The target is an HMA domain-containing protein from Alicyclobacillaceae.

Target sequence: MSIANILIRKAAADEVRSVSTALNALSGVERAVVDLSTNRISVEFEDDVVNLNQLRKTVQAHGIDVLSEWKEPF

Starting binder sequence: SSVAEVYRKIISVARDDPRYREMVEAFLNLVDLLEGESEELLILAALNFLQIYRRHGSPKKFAEMKEIASQDPKLKKAFEAFERRLAQ

The predicted pose of the binder on its target:
């Protein structure tokens, strides 16, 4: 189980709700949380089911500008 | 020193730890993207790095990062506000 962080520019409340729903629905995603105070989406996921590239593309598909993404180092 | 210079120094503290290689690379790419475009986003990015490093990284290196952050008044102010939120 890994944690991904996705840094975004800005998003409206409805975009946040739709991307949160989409990420939580992906196979391999345990939990996705959006923290607008830090413009960051935190995703707990299974690396062998889904990868960072797929997570980023899901976010981008909802009209949200992704600045960067990384896995937490543990 | 500029926010970007201080940011790079902070990230460099973690450069030699192979567990942080992806994170260091991502955040160095961020400073290149945001320098000259948005100081607010750059400060926000630095706070994200510090928050994650605080959770998982060496306390000694985190203390070093805090000391470096104090070299820029804007980053120091932002980091102090961040620390107050954690104390609540």
């Amino acid at each position: 189980m890994s944690i991904a962080n996705i840094l975004i520019r800005k998003a409206a409340a409805d975009e946040v709700r739709s991307v949160s729903t989409a990420l939580n629905a992906l196979s391999g995603v345990e939990r996705a949380v959006v923290d607008l105070s830090t413009n960051r989406i935190s995703v707990e996921f299974e690396d062998d089911v889904v990868n960072l590239n797929q997570l980023r593309k899901t976010v981008q598909a909802h009209g949200i500008d992704v600045l960067s993404e990384w896995k937490e180092p543990f | 020193s500029s926010v970007a210079e201080v940011y790079r120094k902070i990230i460099s503290v973690a450069r030699d730890d192979p567990r942080y290689r992806e994170m260091v690379e991502a955040f160095l790419n961020l400073v290149d993207l945001l320098e000259g475009e948005s100081e607010e986003l750059l400060i926000l990015a630095a706070l994200n790095f510090l928050q994650i490093y605080r959770r998982h990284g060496s306390p000694k290196k985190f203390a070093e990062m805090k000391e470096i952050a104090s070299q820029d008044p804007k980053l120091k102010k932002a980091f102090e506000a961040f620390e107050r939120r954690l104390a609540q």

All structures, and all verdicts on whether a mutation strengthens, weakens or preserves binding, are computed rather than measured.

## Mutant 1: Arg19 to Met

Binder Arg19, in helix 2, only grazes target Pro73. With Arg19 to Met, the binder is predicted to hold the target about as firmly as the starting design, which remains the baseline. The methionine rests against Pro73, but this closer nonpolar contact is perhaps too peripheral to matter.

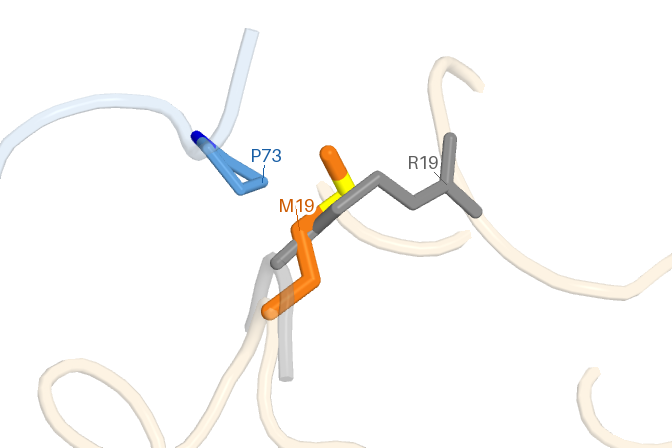
Arg19 to Met beside target Pro73, with the old side chain in gray, the new one in orange and the target in blue. In every panel, a dashed line is a polar contact in that particular model; the discussion ignores those that don't recur across predictions.

## Mutant 2: Arg19 to Asn

The same arginine at the edge of target Pro73 now becomes a short, neutral amide. In the Arg19 to Asn mutant, predicted recognition of the target is intact, and the baseline is unchanged. Asparagine also just brushes Pro73. With three different side chains faring alike, neither charge nor length seems important here.

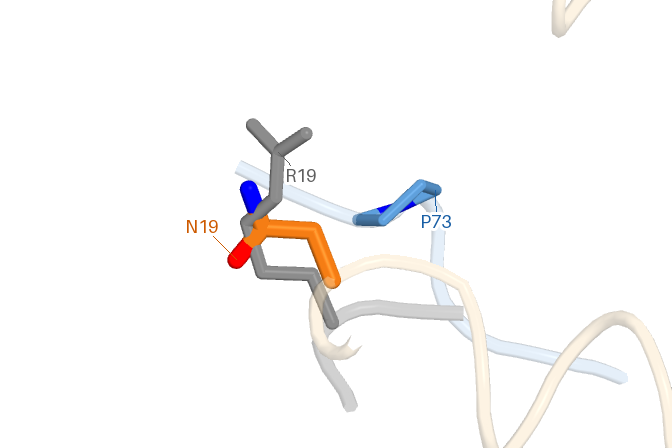
Arg19 to Asn, shown with target Pro73.

## Mutant 3: Ile52 to Lys

Binder Ile52, in helix 3, lies against target Trp70 and Glu72. The prediction places Ile52 to Lys below the baseline, so isoleucine stays. The mutant has no reliable modelled placement. A lysine might in principle pair with Glu72, but losing a branched hydrocarbon next to the tryptophan probably costs more than any such pairing returns.

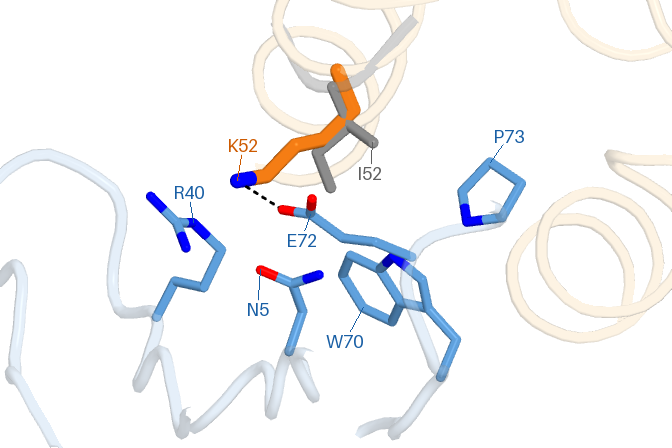
Ile52 to Lys among target Asn5, Arg40, Trp70, Glu72 and Pro73.

## Mutant 4: Tyr20 to Phe

Binder Tyr20, in helix 2, leans on target Pro73, and the mutation removes its hydroxyl. With Tyr20 to Phe, the binder is expected to grip the target about as firmly as before, and the baseline keeps tyrosine. Phenylalanine preserves the contact with Pro73, which binder His56 now also reaches. The ring appears to be enough for this contact.

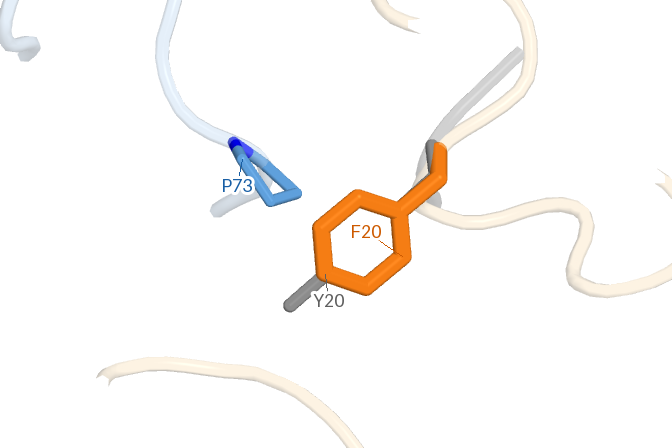
Tyr20 to Phe next to target Pro73.

## Mutant 5: Glu37 to Tyr

Binder Glu37, in the loop between helices 2 and 3, forms a salt bridge with target Arg9. In the Glu37 to Tyr mutant, computed recognition is poorer, and the mutation is dropped. Where the tyrosine would sit is uncertain. A neutral ring cannot replace the negative charge facing Arg9, which is the likely cause.

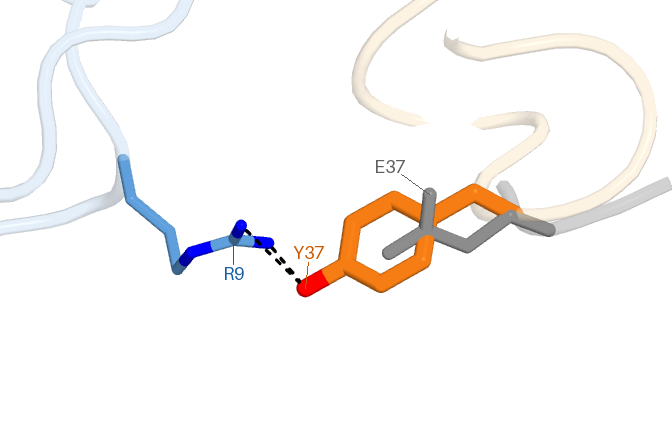
Glu37 to Tyr, with target Arg9.

## Mutant 6: Leu44 to Ile

Binder Leu44, in helix 3, sits against the target loop residues Thr38 and Asn39. The calculation puts Leu44 to Ile far above the baseline, and this mutant becomes the new baseline.

Isoleucine touches the same residues, while binder His56 gains contact with target Pro73. That gain also accompanied Tyr20 to Phe without benefit, so the contacts do not explain so large an effect. Branching closer to the backbone may simply fit the loop better.

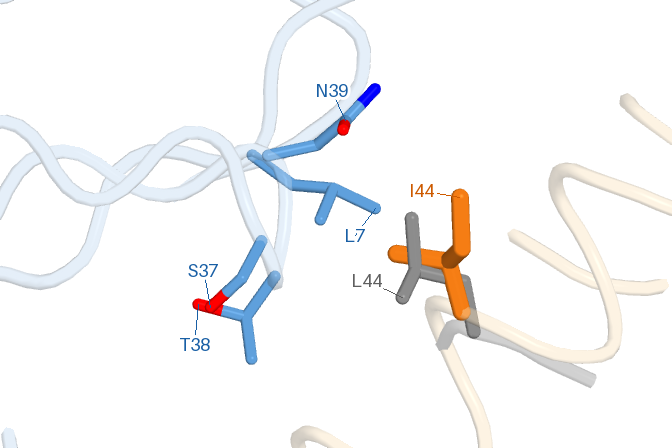
Leu44 to Ile, with target Leu7, Ser37, Thr38 and Asn39.

## Mutant 7: Phe27 to His

Binder Phe27, in helix 2, meets Trp70 on a target strand. With Phe27 to His, the binder is predicted to hold the target more firmly, and His27 joins Ile44 in the baseline.

Histidine stays against Trp70. Binder Ala26 now touches that tryptophan too, and target Pro73 gains binder Met23 while losing binder His56. The smaller, more polar ring may let helix 2 settle closer to the target.

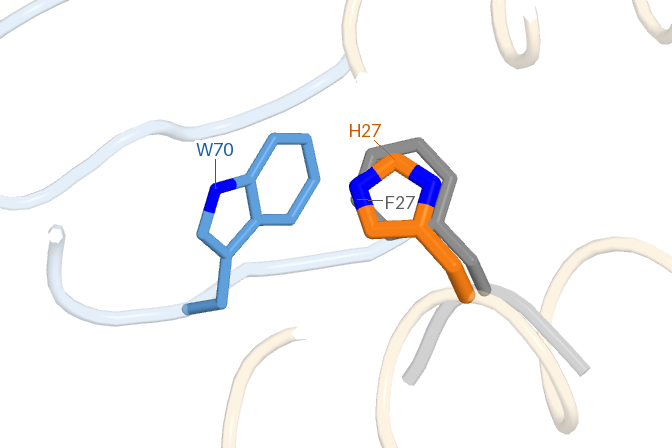
Phe27 to His beside target Trp70.

## Mutant 8: Ala45 to Leu

Binder Ala45, in helix 3, makes only glancing contact with target Leu7. In the Ala45 to Leu mutant, predicted recognition is far poorer, so alanine is retained. No dependable bound arrangement emerges. The light contact of alanine need not mean there is spare room, and leucine may crowd either the target or the binder's own helices.

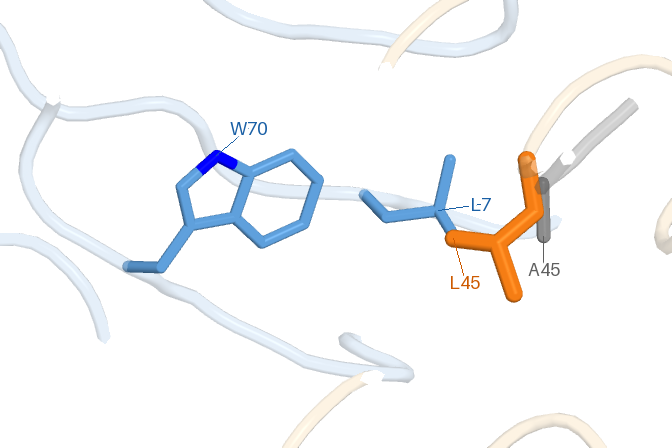
Ala45 to Leu, with target Leu7 and Trp70.

## Mutant 9: Arg55 to Gln

Binder Arg55, in helix 3, forms a salt bridge with target Glu72 but also lies near the positive charge of target Arg40. Modelling ranks Arg55 to Gln below the baseline, and arginine stays. Glutamine finds no lasting partner on the target, and binder Met23 loses target Pro73. The salt bridge seems to be worth more than relief from the neighbouring repulsion.

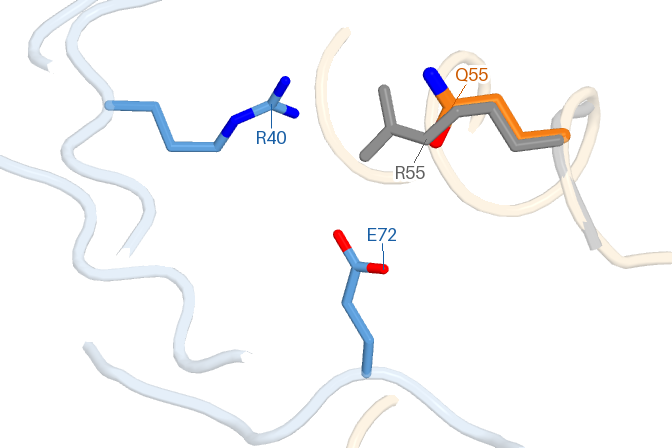
Arg55 to Gln, shown with target Arg40 and Glu72.

## Mutant 10: Asn48 to Arg

Binder Asn48, in helix 3, hydrogen-bonds to the backbone of target Thr38 and to target Arg40, and touches target Trp70. With Asn48 to Arg, the binder is expected to hold the target less firmly, so the mutation is set aside.

The arginine hydrogen-bonds to target Asn5, forms a salt bridge with target Glu72 and lies along Arg40 and Trp70. Elsewhere, binder Leu41 trades target Arg9 for Asn39, binder Ile44 loses Asn39, and binder Ile52 replaces Met23 at target Pro73. The new bonds probably fail to repay the loss of the original ones and the like charge placed beside Arg40.

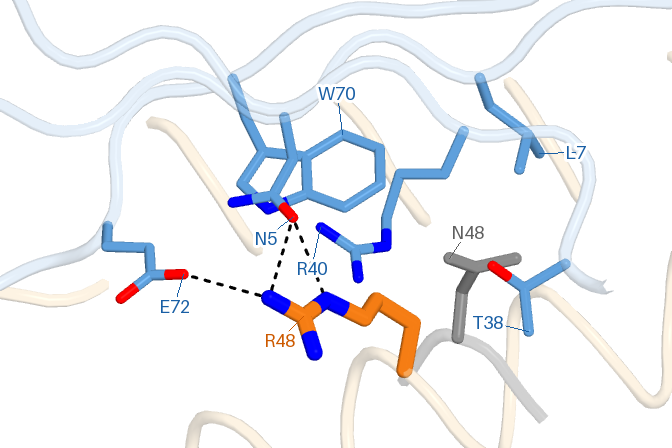
Asn48 to Arg among target Asn5, Leu7, Thr38, Arg40, Trp70 and Glu72.

## Mutant 11: Leu30 to Tyr

Binder Leu30, in helix 2, nestles against Leu7, Leu67 and Ser68 on the target's strands. In the Leu30 to Tyr mutant, modelled recognition is much poorer, and the baseline keeps leucine. The tyrosine's contacts cannot be assigned with confidence. This largely nonpolar patch plausibly has too little room for a long, rigid ring with a polar tip.

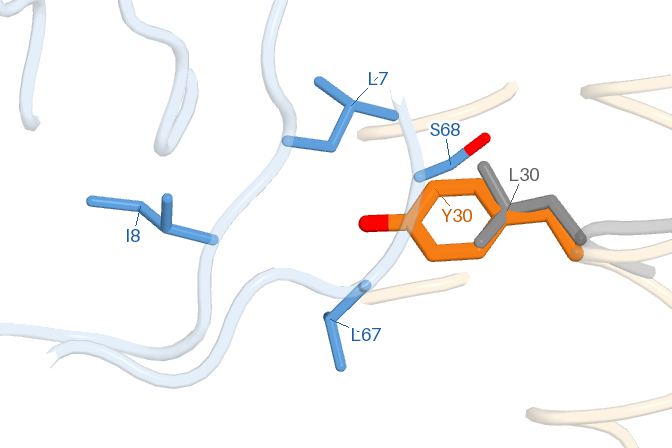
Leu30 to Tyr, with target Leu7, Ile8, Leu67 and Ser68.

## Mutant 12: Gln51 to Asp

Binder Gln51, in helix 3, hydrogen-bonds to target Arg40. The prediction places Gln51 to Asp far above the baseline, and Asp51 is carried forward with Ile44 and His27.

The hydrogen bond becomes a salt bridge, and target Pro73 now contacts binder Ile52 in place of Met23. The charge pairing is the likely source of the gain. A carboxylate here may also ease the repulsion between target Arg40 and binder Arg55, one helical turn away.

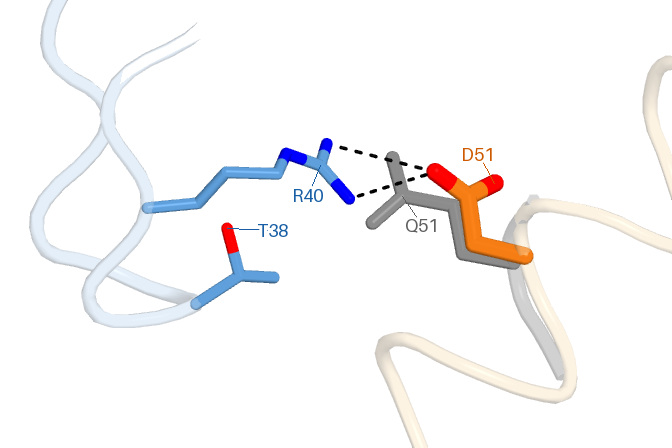
Gln51 to Asp, with target Thr38 and Arg40.

## Mutant 13: Met23 to Tyr

Binder Met23, in helix 2, rests on target Trp70. With Met23 to Tyr, the binder is predicted to hold the target far less firmly, and methionine stays. Tyrosine still reaches Trp70, but binder Ala26 no longer does. The stiff ring may prop the helix away where a flexible chain can adapt, although this small change in contacts hardly accounts for the size of the drop.

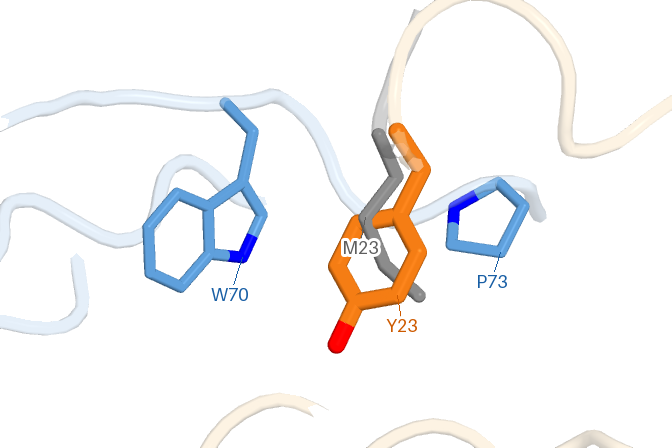
Met23 to Tyr beside target Trp70 and Pro73.

## Mutant 14: Leu41 to Arg

Binder Leu41, in helix 3, contacts target Arg9 and Leu67. In the Leu41 to Arg mutant, computed recognition is far poorer, leaving the baseline as it is. The mutant yields no trustworthy complex. It presumably gives up a hydrophobic contact with Leu67 while bringing a positive charge up to Arg9.

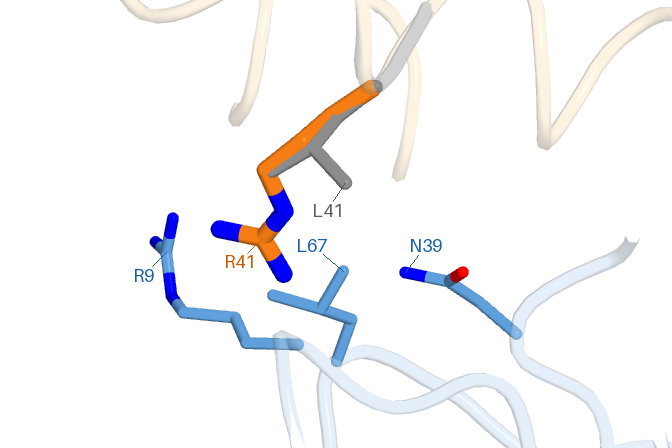
Leu41 to Arg, overlaid on the baseline's pose, with target Arg9, Asn39 and Leu67.

## Mutant 15: Leu33 to Ala

Binder Leu33, in helix 2, only skims target Leu67. The calculation ranks Leu33 to Ala far below the baseline, so leucine is kept. The bound geometry is uncertain, and so faint a target contact does not explain the loss. Leu33 may instead support the binder's own fold, holding nearby interface residues in position.

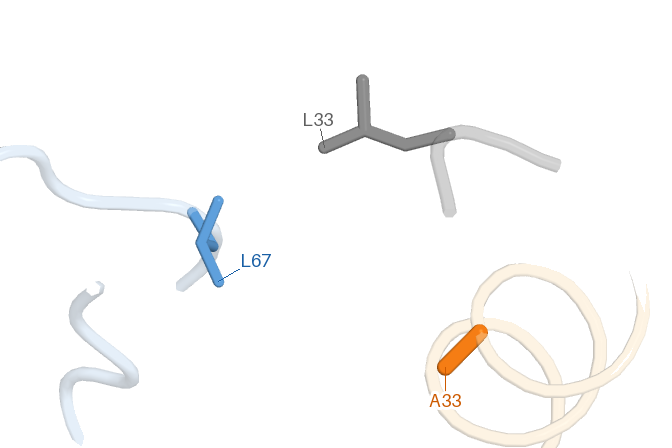
Leu33 to Ala, overlaid on the baseline's pose, with target Leu67.

## Mutant 16: Ile44 to Tyr

Binder Ile44 lies against target Thr38 and Asn39. With Ile44 to Tyr, the binder's expected hold on the target is much weaker, and isoleucine remains. Tyrosine keeps those partners and extends to target Ser37, while binder Asn48 comes to rest against target Arg40. Leucine, isoleucine and tyrosine all reach this loop yet fare very differently, which suggests that shape matters more than the extent of contact.

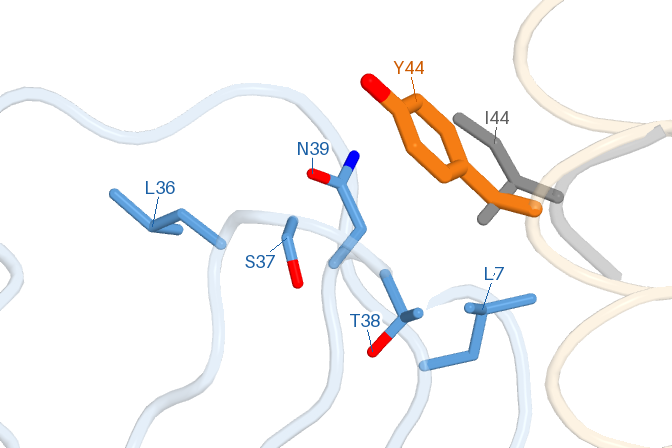
Ile44 to Tyr, with target Leu7, Leu36, Ser37, Thr38 and Asn39.

## Mutant 17: Ala45 to Leu

Binder Ala45, still in light contact with target Leu7, is mutated again, now in a baseline that includes Asp51. In this Ala45 to Leu mutant, predicted recognition is far poorer, and alanine stays. Once more the leucine cannot be placed reliably. The same result in both backgrounds points to a local lack of space that the added salt bridge cannot offset.

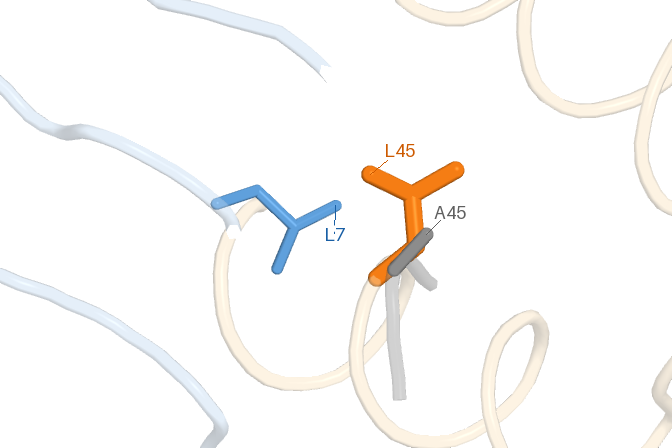
Ala45 to Leu beside target Leu7.

## The best design

The best design is mutant 12, which carries Phe27 to His, Leu44 to Ile and Gln51 to Asp. Its predicted binding is far better than that of the starting design, and its interface is modelled with confidence.

Final binder sequence: SSVAEVYRKIISVARDDPRYREMVEAHLNLVDLLEGESEELLIIAALNFLDIYRRHGSPKKFAEMKEIASQDPKLKKAFEAFERRLAQ

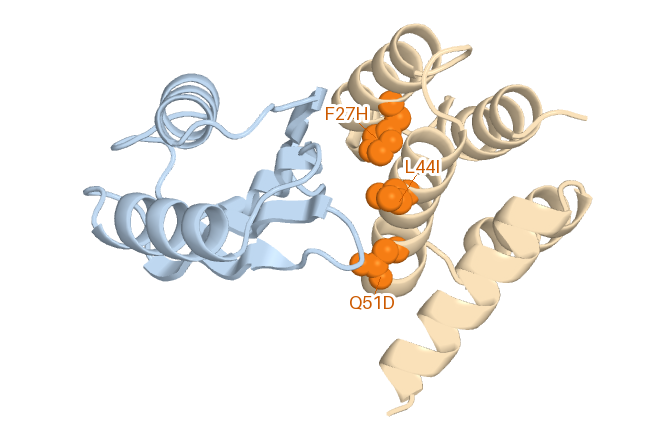
The whole final complex, with the target in pale blue, the binder in pale orange and the side chains that differ from the start as orange spheres.

## What the target wants from a binder

The predictions favor closely fitted side chains of modest size along binder helices 2 and 3. Around target Trp70, they prefer flexible methionine to tyrosine at binder position 23 and histidine to phenylalanine at 27, with Ala26 alongside. The target patch of Leu7 and Leu67 suits binder Leu30 and Leu41, apparently supported by Leu33 and a small Ala45. Against target Thr38 and Asn39, isoleucine is clearly the best residue tried at binder position 44, and it is also preferred to lysine at 52.

Among polar contacts, the predictions favor complementary charges: binder Glu37 with target Arg9, binder Asp51 with target Arg40, and binder Arg55 with target Glu72. At binder position 48 they prefer the short, neutral asparagine, hydrogen-bonded to target Arg40 and the Thr38 backbone. The edge near target Pro73 is more permissive, accepting arginine, methionine or asparagine at binder position 19 and tyrosine or phenylalanine at 20.

The binder changes they disfavor are tyrosine at 23, 30 or 44, added bulk at 45, truncation at 33, positive charge at 41, 48 or 52, and removal of the charge at 37 or 55. Overall, predicted binding appears to follow fit and charge pairing more closely than the number of target residues touched.